# Fitting a helical minibinder to a Sporothrix nuclear pore protein

A binder for this site had to cover greasy side chains while accommodating the charged ones beside them. On the target, a nuclear pore protein from Sporothrix, M22, I26, L30, V89 and I104 lay among the basic R29, K92 and R110. Burying hydrocarbon is generally favorable, but stripping water from an unpaired charge is costly.

Target sequence: MKLVQSSVEAANTASTPFTAMMPHTIARRLLQNSYEEMRRVLPFLGELSELLNLLDRQYGYFAAVPATIPPTSSAPAFALVNAVVALAVRHKMVTEAESPIAGIAAAYYRNATLVTHHLILQKPTRISAQALRAMAAFAGGTPDLPAKSMLLANAEQQERMMAHA

Starting minibinder, 88 residues: SKEELKRQRKRAKKAMKYLLKKGKKYGDKYREDIAKQLFKILKKAEKSDDEEEQARIYQKIQNIVYALLFGGEEDDDKIEKWLAELKQ

Predicted structure:
Amino acid sequence: MKLVQSSVEAANTASTPFTAMMPHTIARRLLQNSYEEMRRVLPFLGELSELLNLLDRQYGYFAAVPATIPPTSSAPAFALVNAVVALAVRHKMVTEAESPIAGIAAAYYRNATLVTHHLILQKPTRISAQALRAMAAFAGGTPDLPAKSMLLANAEQQERMMAHA
Amino acid sequence: SKEELKRQRKRAKKAMKYLLKKGKKYGDKYREDIAKQLFKILKKAEKSDDEEEQARIYQKIQNIVYALLFGGEEDDDKIEKWLAELKQ
């Protein structure tokens, strides 16, 4: 009976509200390979080393507490990592409309949207504003223009609040 | 849930068809052969009544697809290991 391995995988897919993360080493490689080109058009992304640290912490969290809703305090990092992975996946498929990996990108964007209420209702942080900007950048590649506008407005408001605090 | 399981299956199926198309177009026999093996595994999983086993199989298929799409030659050993595990 493969209960231990099956339990971890079932928890990641059966009872969680979000799409399971791709393997850690693959997500790292995706970010490493995509960062330079993404950073040129998305200067808010910050440093690659910071993004990789956030990614590593998220995977460490899921290894220790599998298949759980991210805690409120880690919502900005969860949203940023998922939004950046979504952008990186979409970046890999620049030339193909209706590509099958567009669904993969959308799934990671959807993960980020699951914690939007935490980002908006909590104290602004740099990571939270970056997450909202990354989500807005993804939404801009979709027909949902109101979502882009709302996400960007909230990111800008958080940045203003932090500048005047 | 059954709806989430359907989404996983559909996502995995689309990604495998993409790999197969690219393998044929660019002569990538490695990706083409793996995609064919994954389709056989997917078809077998679709006949199962065990939803947990289906979810496990679909997730492992997706992990292999992610490695083929977003990884490099450094990940080939992982792909072979995961494929062997999936066939057990």

All structures and binding effects described here were computed, not measured. Each round altered the template, meaning the best design so far. Changes always refer to the binder, and target residues are marked as such.

## Helices 3 and 4 against the target surface

Round 1 made K60R+K78E. K60 had no stable contact, while K78 lay against target T25. The modelled interaction stayed about as strong, so the template was retained. Neither new residue engaged the target, and binder F70 lost touch with target I101, suggesting that the contacts with T25 and I101 were dispensable.

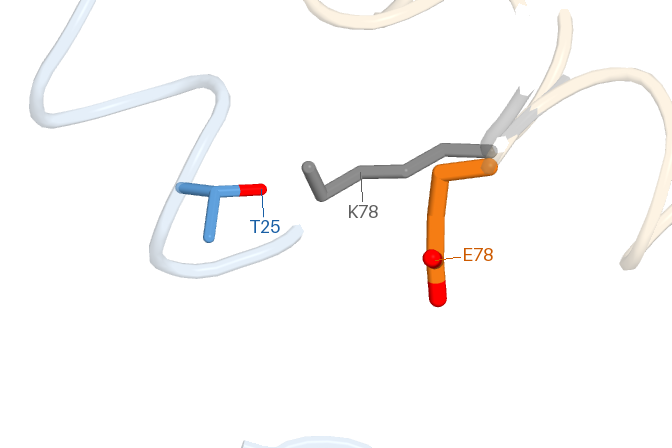
K78E beside target T25, with the old side chain gray, the new one orange and target residues blue. Here and below, any dashes link polar atoms that lie close in one sampled model; some don't hold up in repeat predictions, and the text doesn't count them.

In round 2, A67V+F70M replaced an alanine resting on target I26 and a phenylalanine spanning target M22, L30, V89, K92 and I101. The variant was expected to be a much weaker binder, and no reliable binding arrangement emerged. Flexible methionine may have filled the ring's space poorly, or valine may have crowded I26.

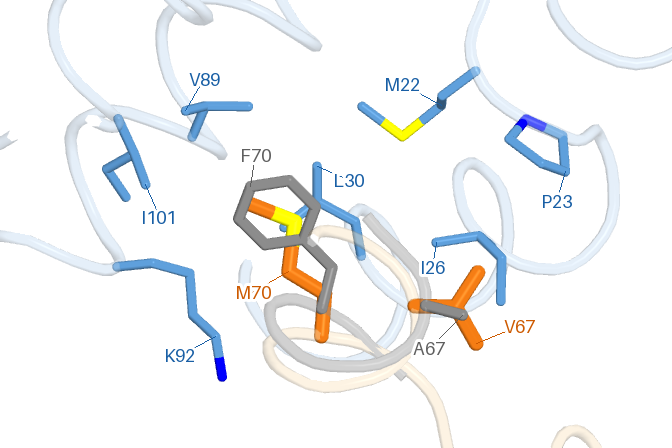
A67V+F70M laid onto the earlier pose, with target M22, I26, L30, V89 and K92.

## Helix 1 and the central patch

Round 3 introduced K14D+A15S. K14 had leaned on target P100, and A15 had no steady partner. The modelled interaction got stronger, and this became the template. D14 only grazed P100, S15 brushed target I104, and binder Y66 gained a hydrogen bond to target Y108. Less positive charge near a partly basic site may have helped, although neither change was tested alone.

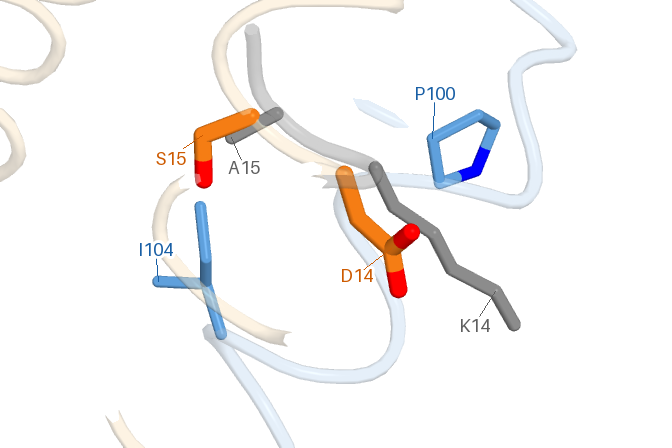
K14D+A15S with target P100 and I104.

E4V+D14V+F70L followed in round 4. E4 had skimmed target T16 and P17, D14 had grazed target P100, and F70 had occupied the central hydrophobic patch. A much weaker binder was predicted. The pose shifted, neither valine made steady contact, and binder A67 left target I26. L70 reached target M22, V89 and I101 but missed L30 and K92, so leucine may have been too small to span the patch.

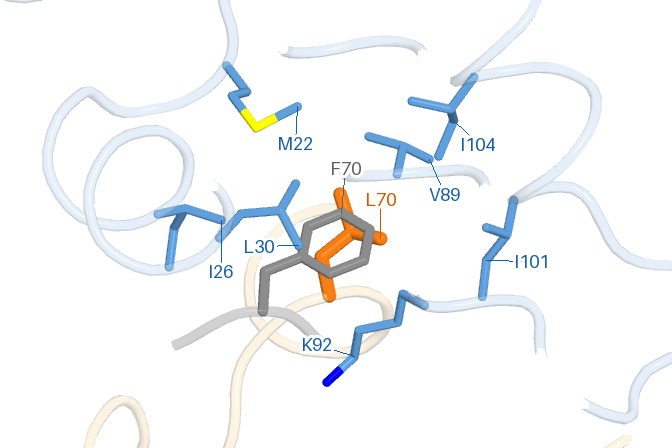
F70L among target M22, L30, V89, K92 and I101.

Round 5 combined Q59E+F70T+K78Y, altering the central ring and light contacts with target A20 (from Q59) and T25 (from K78). The modelled interaction got far weaker, with no trustworthy pose. Short, polar threonine was probably a poor cover for the patch, though the other changes could have contributed.

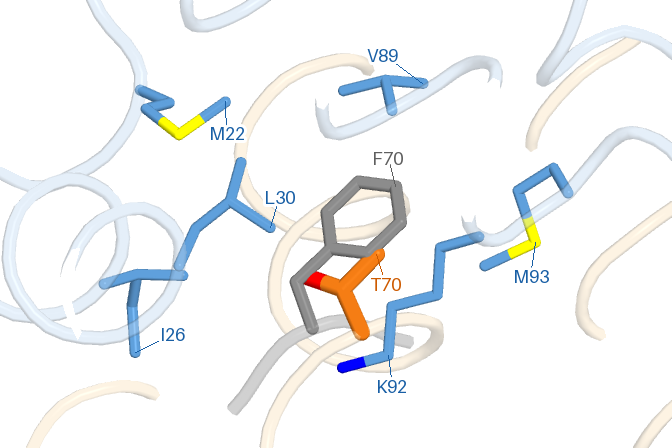
F70T with target M22, I26, L30, V89 and K92.

## The edges around target R29 and I104

Round 6 tried K21R+L69V+E74D. K21 and L69 had grazed target E98 and I101 respectively, while E74 lay along target R29 and formed a salt bridge with it. This design was expected to bind more weakly. R21 gained a salt bridge to target E96 and V69 brushed target K92, but D74 scarcely reached R29. Aspartate kept glutamate's charge yet, one carbon shorter, apparently lacked the reach.

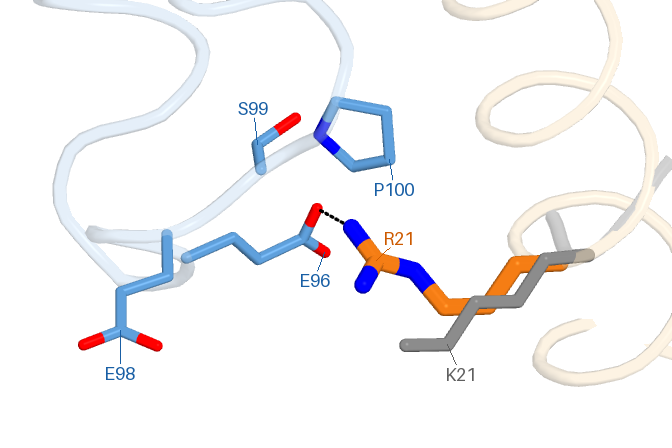
K21R near target E96 and E98.

Round 7, G71Q+G72W, changed two loop glycines, both just touching target R29 and G71 also I26. The modelled interaction weakened greatly. W72 settled against target I26, R29 and K92, but Q71 found no partner, the pose moved, and binder A67 and D75 lost I26 as Y66 and F70 picked it up. Glycine permits turns that other residues resist, so the loop may have needed its flexibility or small size.

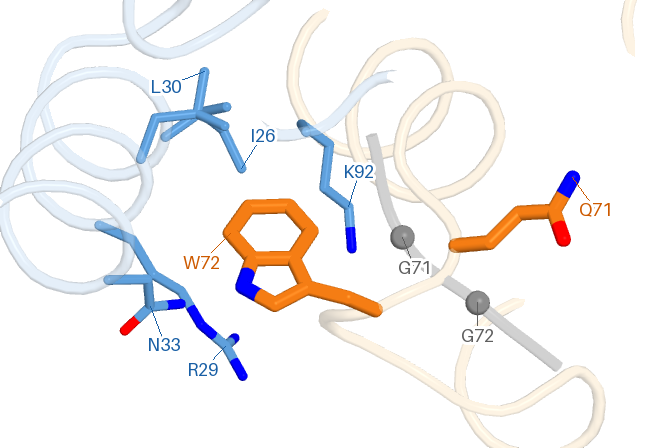
G71Q+G72W near target I26, R29 and K92, with the old binder laid onto the new pose.

In round 8, A55G+Q62L+A84K replaced two alanines without steady contacts and a glutamine that brushed target I104. The result was expected to be a stronger binder and became the template. None of the new residues held a target contact. Binder K78 settled onto target T25, while Y66 lost its hydrogen bond to target Y108, which thus seemed optional. The contacts did not explain the gain.

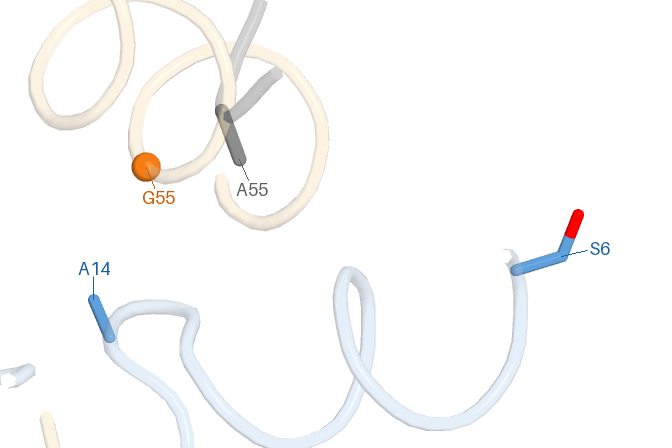
A55G with target S6 and A14.

Round 9 made Y66F+F70L+D75G. Y66 had covered target M22 and I104 beside the F70 patch, and D75 had rested on target I26 while pairing with R29. Predicted binding was much weaker, and no dependable pose was found. Shrinking the central ring and removing an acid were both plausible causes, which left the role of the tyrosine hydroxyl unresolved.

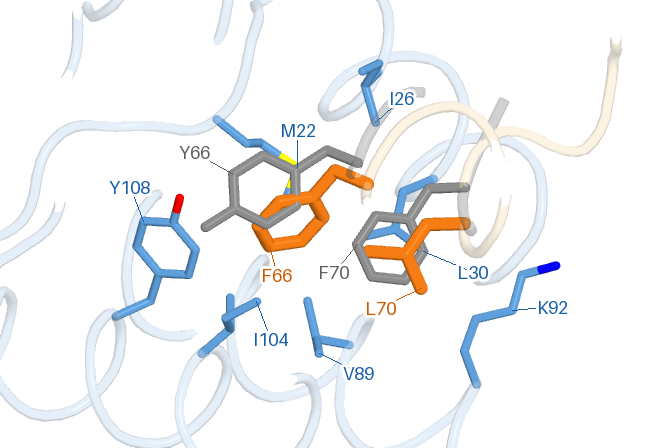
Y66F+F70L with target M22, L30, V89, I104 and Y108.

R11V+L69R+E74S came in round 10. R11 had lain across target I104 and A107, L69 had grazed I104, and E74 had paired with target R29. The modelled interaction got much weaker. V11 kept only I104, R69 lay against target I101, and S74 offered R29 a hydrogen bond in place of the salt bridge. Shorter side chains at 11 and 74 probably sacrificed both packing and charge pairing.

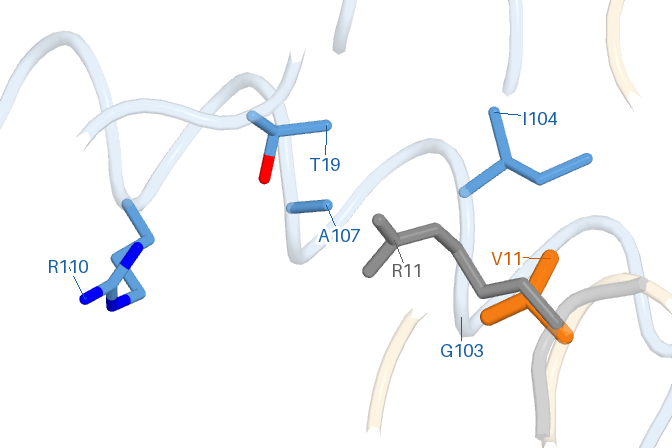
R11V with target I104, A107 and R110.

## The flanks along helices 1 and 3

Round 11, Y18L+N63D, changed residues resting on two target prolines, P100 and P23 respectively. The variant was expected to be a weaker binder. Both contacts survived, and L18 added target I101, so the contacts gave no clear explanation. An aromatic ring may have suited proline better, or placing a charge against P23 may have been costly.

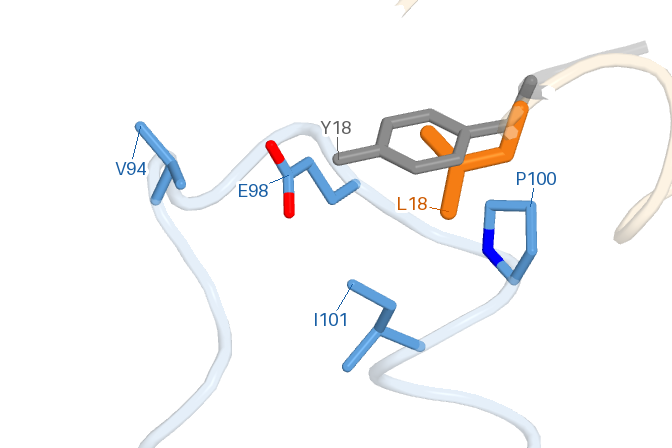
Y18L with target P100 and I101.

Round 12 applied R11Y+F70V+K78R. R11 had covered target I104 and A107, F70 the central patch, and K78 target T25, close to the like charge of R29. A far weaker modelled interaction resulted. The pose shifted, V70 missed target V89, Y11 made only glancing contacts, and R78 remained near R29. New polar links from binder Y18 and K21 to target E96 and E98 apparently could not offset the lost packing.

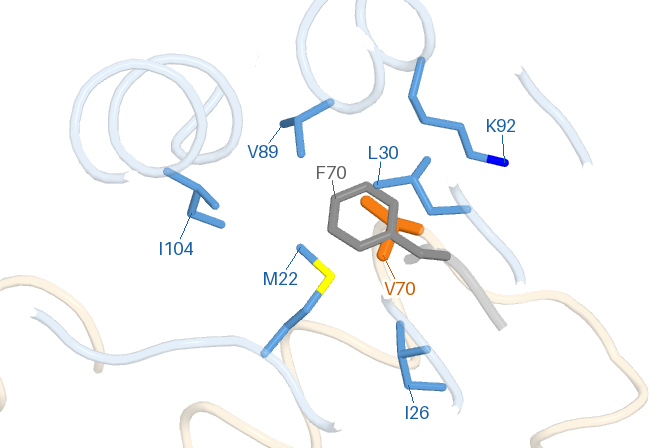
F70V among target M22, L30, V89 and K92.

In round 13, S1Y+R7W+G55Y put aromatic rings at two positions without steady contacts and at R7, which sat near the positive target R110. The modelled interaction got weaker. Y1 found no partner, W7 skimmed R110, and Y55 brushed target A20. The rings probably buried too little surface to be useful.

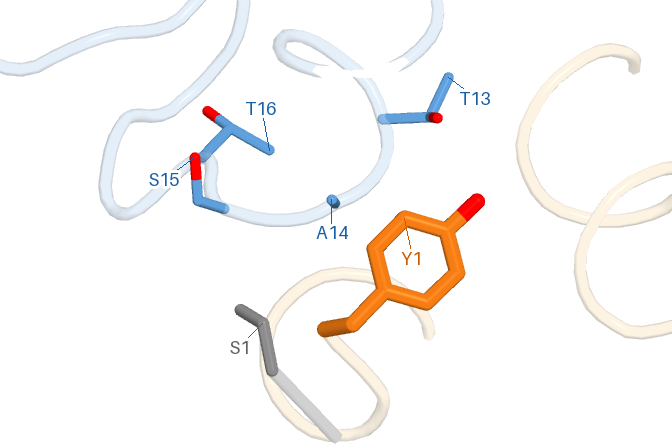
S1Y near target T13, A14, S15 and T16.

## Outlying positions and the Y66 and E74 contacts

Round 14 made D28N+K29D, in a binder loop and helix 2, where neither residue had engaged the target. Expected binding was essentially unchanged, and the template stayed. Both new residues remained out of contact, consistent with their distance from the interface, although binder F70 picked up target I26.

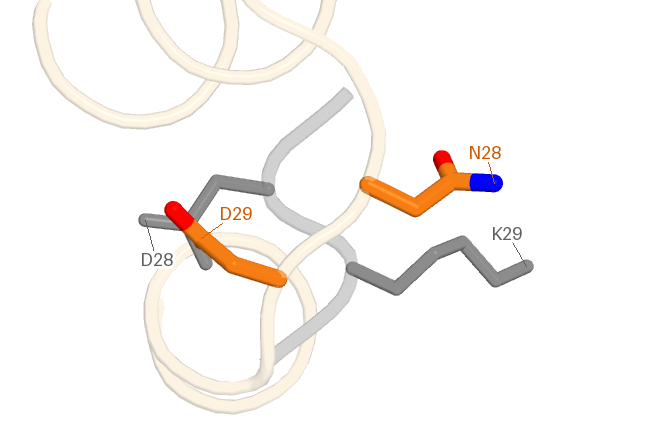
D28N+K29D, with no target residue close enough to draw.

Y66L+F70M+E74R, in round 15, replaced both rings over target M22 and an acid paired with target R29. This was expected to be a much weaker binder. No credible pose emerged, plausibly because aromatic packing was removed just as a positive charge was set opposite R29.

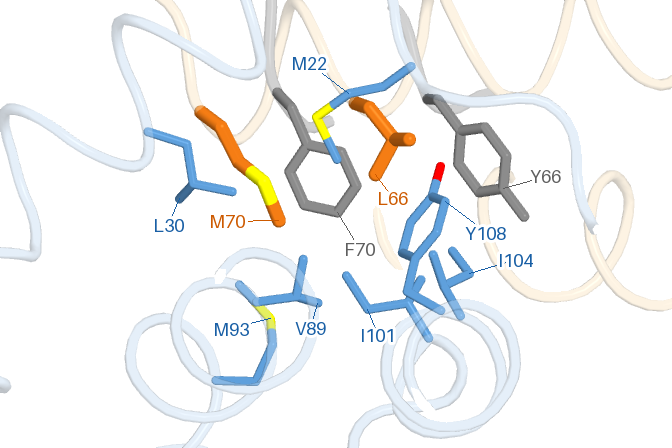
Y66L+F70M with target M22, L30, V89 and I104.

Round 16 tested L5G+Q8N+K78E. L5 and Q8 had no steady partners, while K78 touched target T25 near R29. The modelled interaction held roughly level, and the template was kept. None of the replacements made steady contact, and binder E74 lost its salt bridge to R29. Relief of repulsion may have balanced that loss, or the bridge alone may not have been decisive.

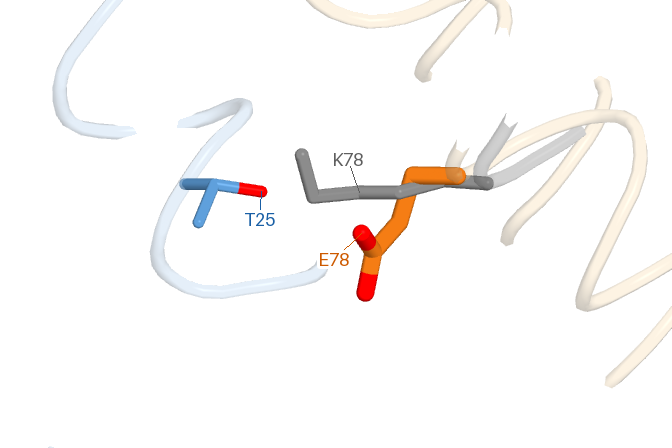
K78E beside target T25.

Round 17 brought S1I+R7E+Y66I. S1 had been free of contacts, R7 near target R110, and Y66 on target M22 and I104. Binding was predicted to be far weaker. I1 stayed unengaged and E7 only grazed R110, without a salt bridge. I66 kept both partners and binder L62 gained I104, but F70 lost M22, hinting that the tyrosine had supported its neighbor's packing.

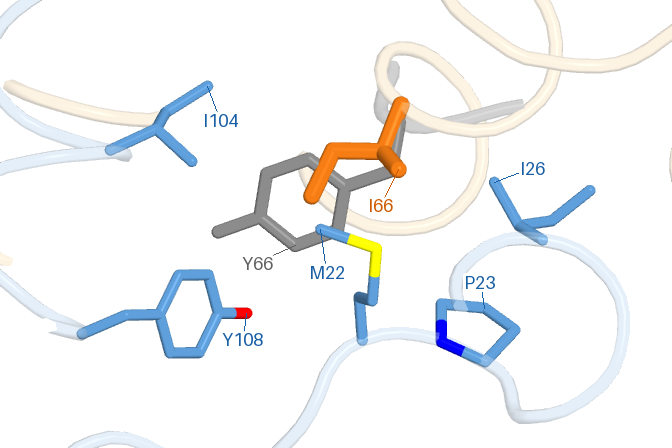
Y66I with target M22, P23, I26 and I104.

In round 18, Q8L+R56T+E74Y changed two residues without steady contacts and the glutamate paired with target R29. The modelled interaction got weaker. L8 stayed unengaged, T56 brushed target E9, and Y74 lay along R29 without a salt bridge. Packing alone probably suited that arginine less well than packing with an opposite charge.

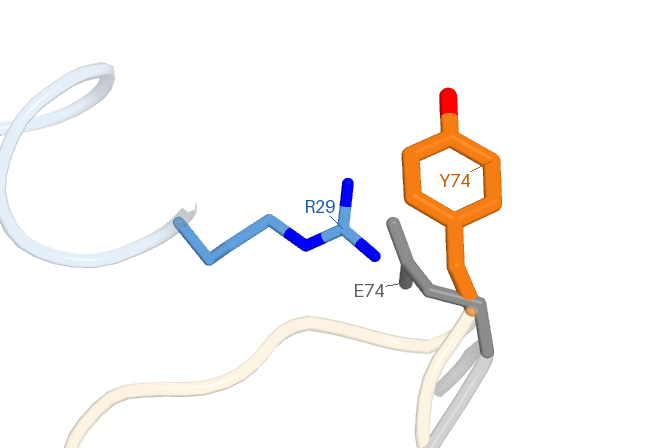
E74Y beside target R29.

## What the target wanted

The best design came from round 8 and carried K14D+A15S+A55G+Q62L+A84K. It was expected to be a much stronger binder than the start, with a confidently predicted interface.

Final sequence: SKEELKRQRKRAKDSMKYLLKKGKKYGDKYREDIAKQLFKILKKAEKSDDEEEQGRIYQKILNIVYALLFGGEEDDDKIEKWLKELKQ

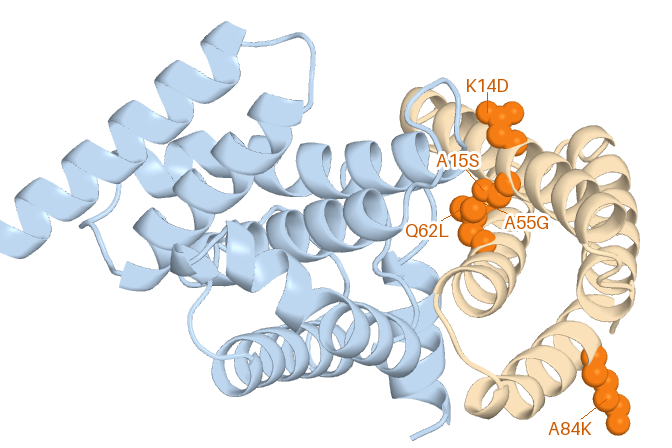
The final complex, with the target pale blue, the binder pale orange and side chains that differ from the start as orange spheres.

The predictions favored an aromatic center, with binder F70 over target M22, L30, V89 and K92, and Y66 over target M22 and I104. Every variant altering either ring was expected to bind much more weakly, though each also carried other changes. Beside them, they favored acids facing target R29: a full-length glutamate at 74, along with D75.

Around this center, the favored design kept a long R11 across target I104 and A107, D14 and Y18 on target P100, a small A67 on target I26, and a neutral N63 and aromatic W82 on target P23. Position 78 tolerated either charge. The predictions argued against shrinking the central rings, replacing the glycines at 71 and 72 with bulky residues, adding peripheral aromatics with little to cover, and giving up central packing for new contacts at the rim.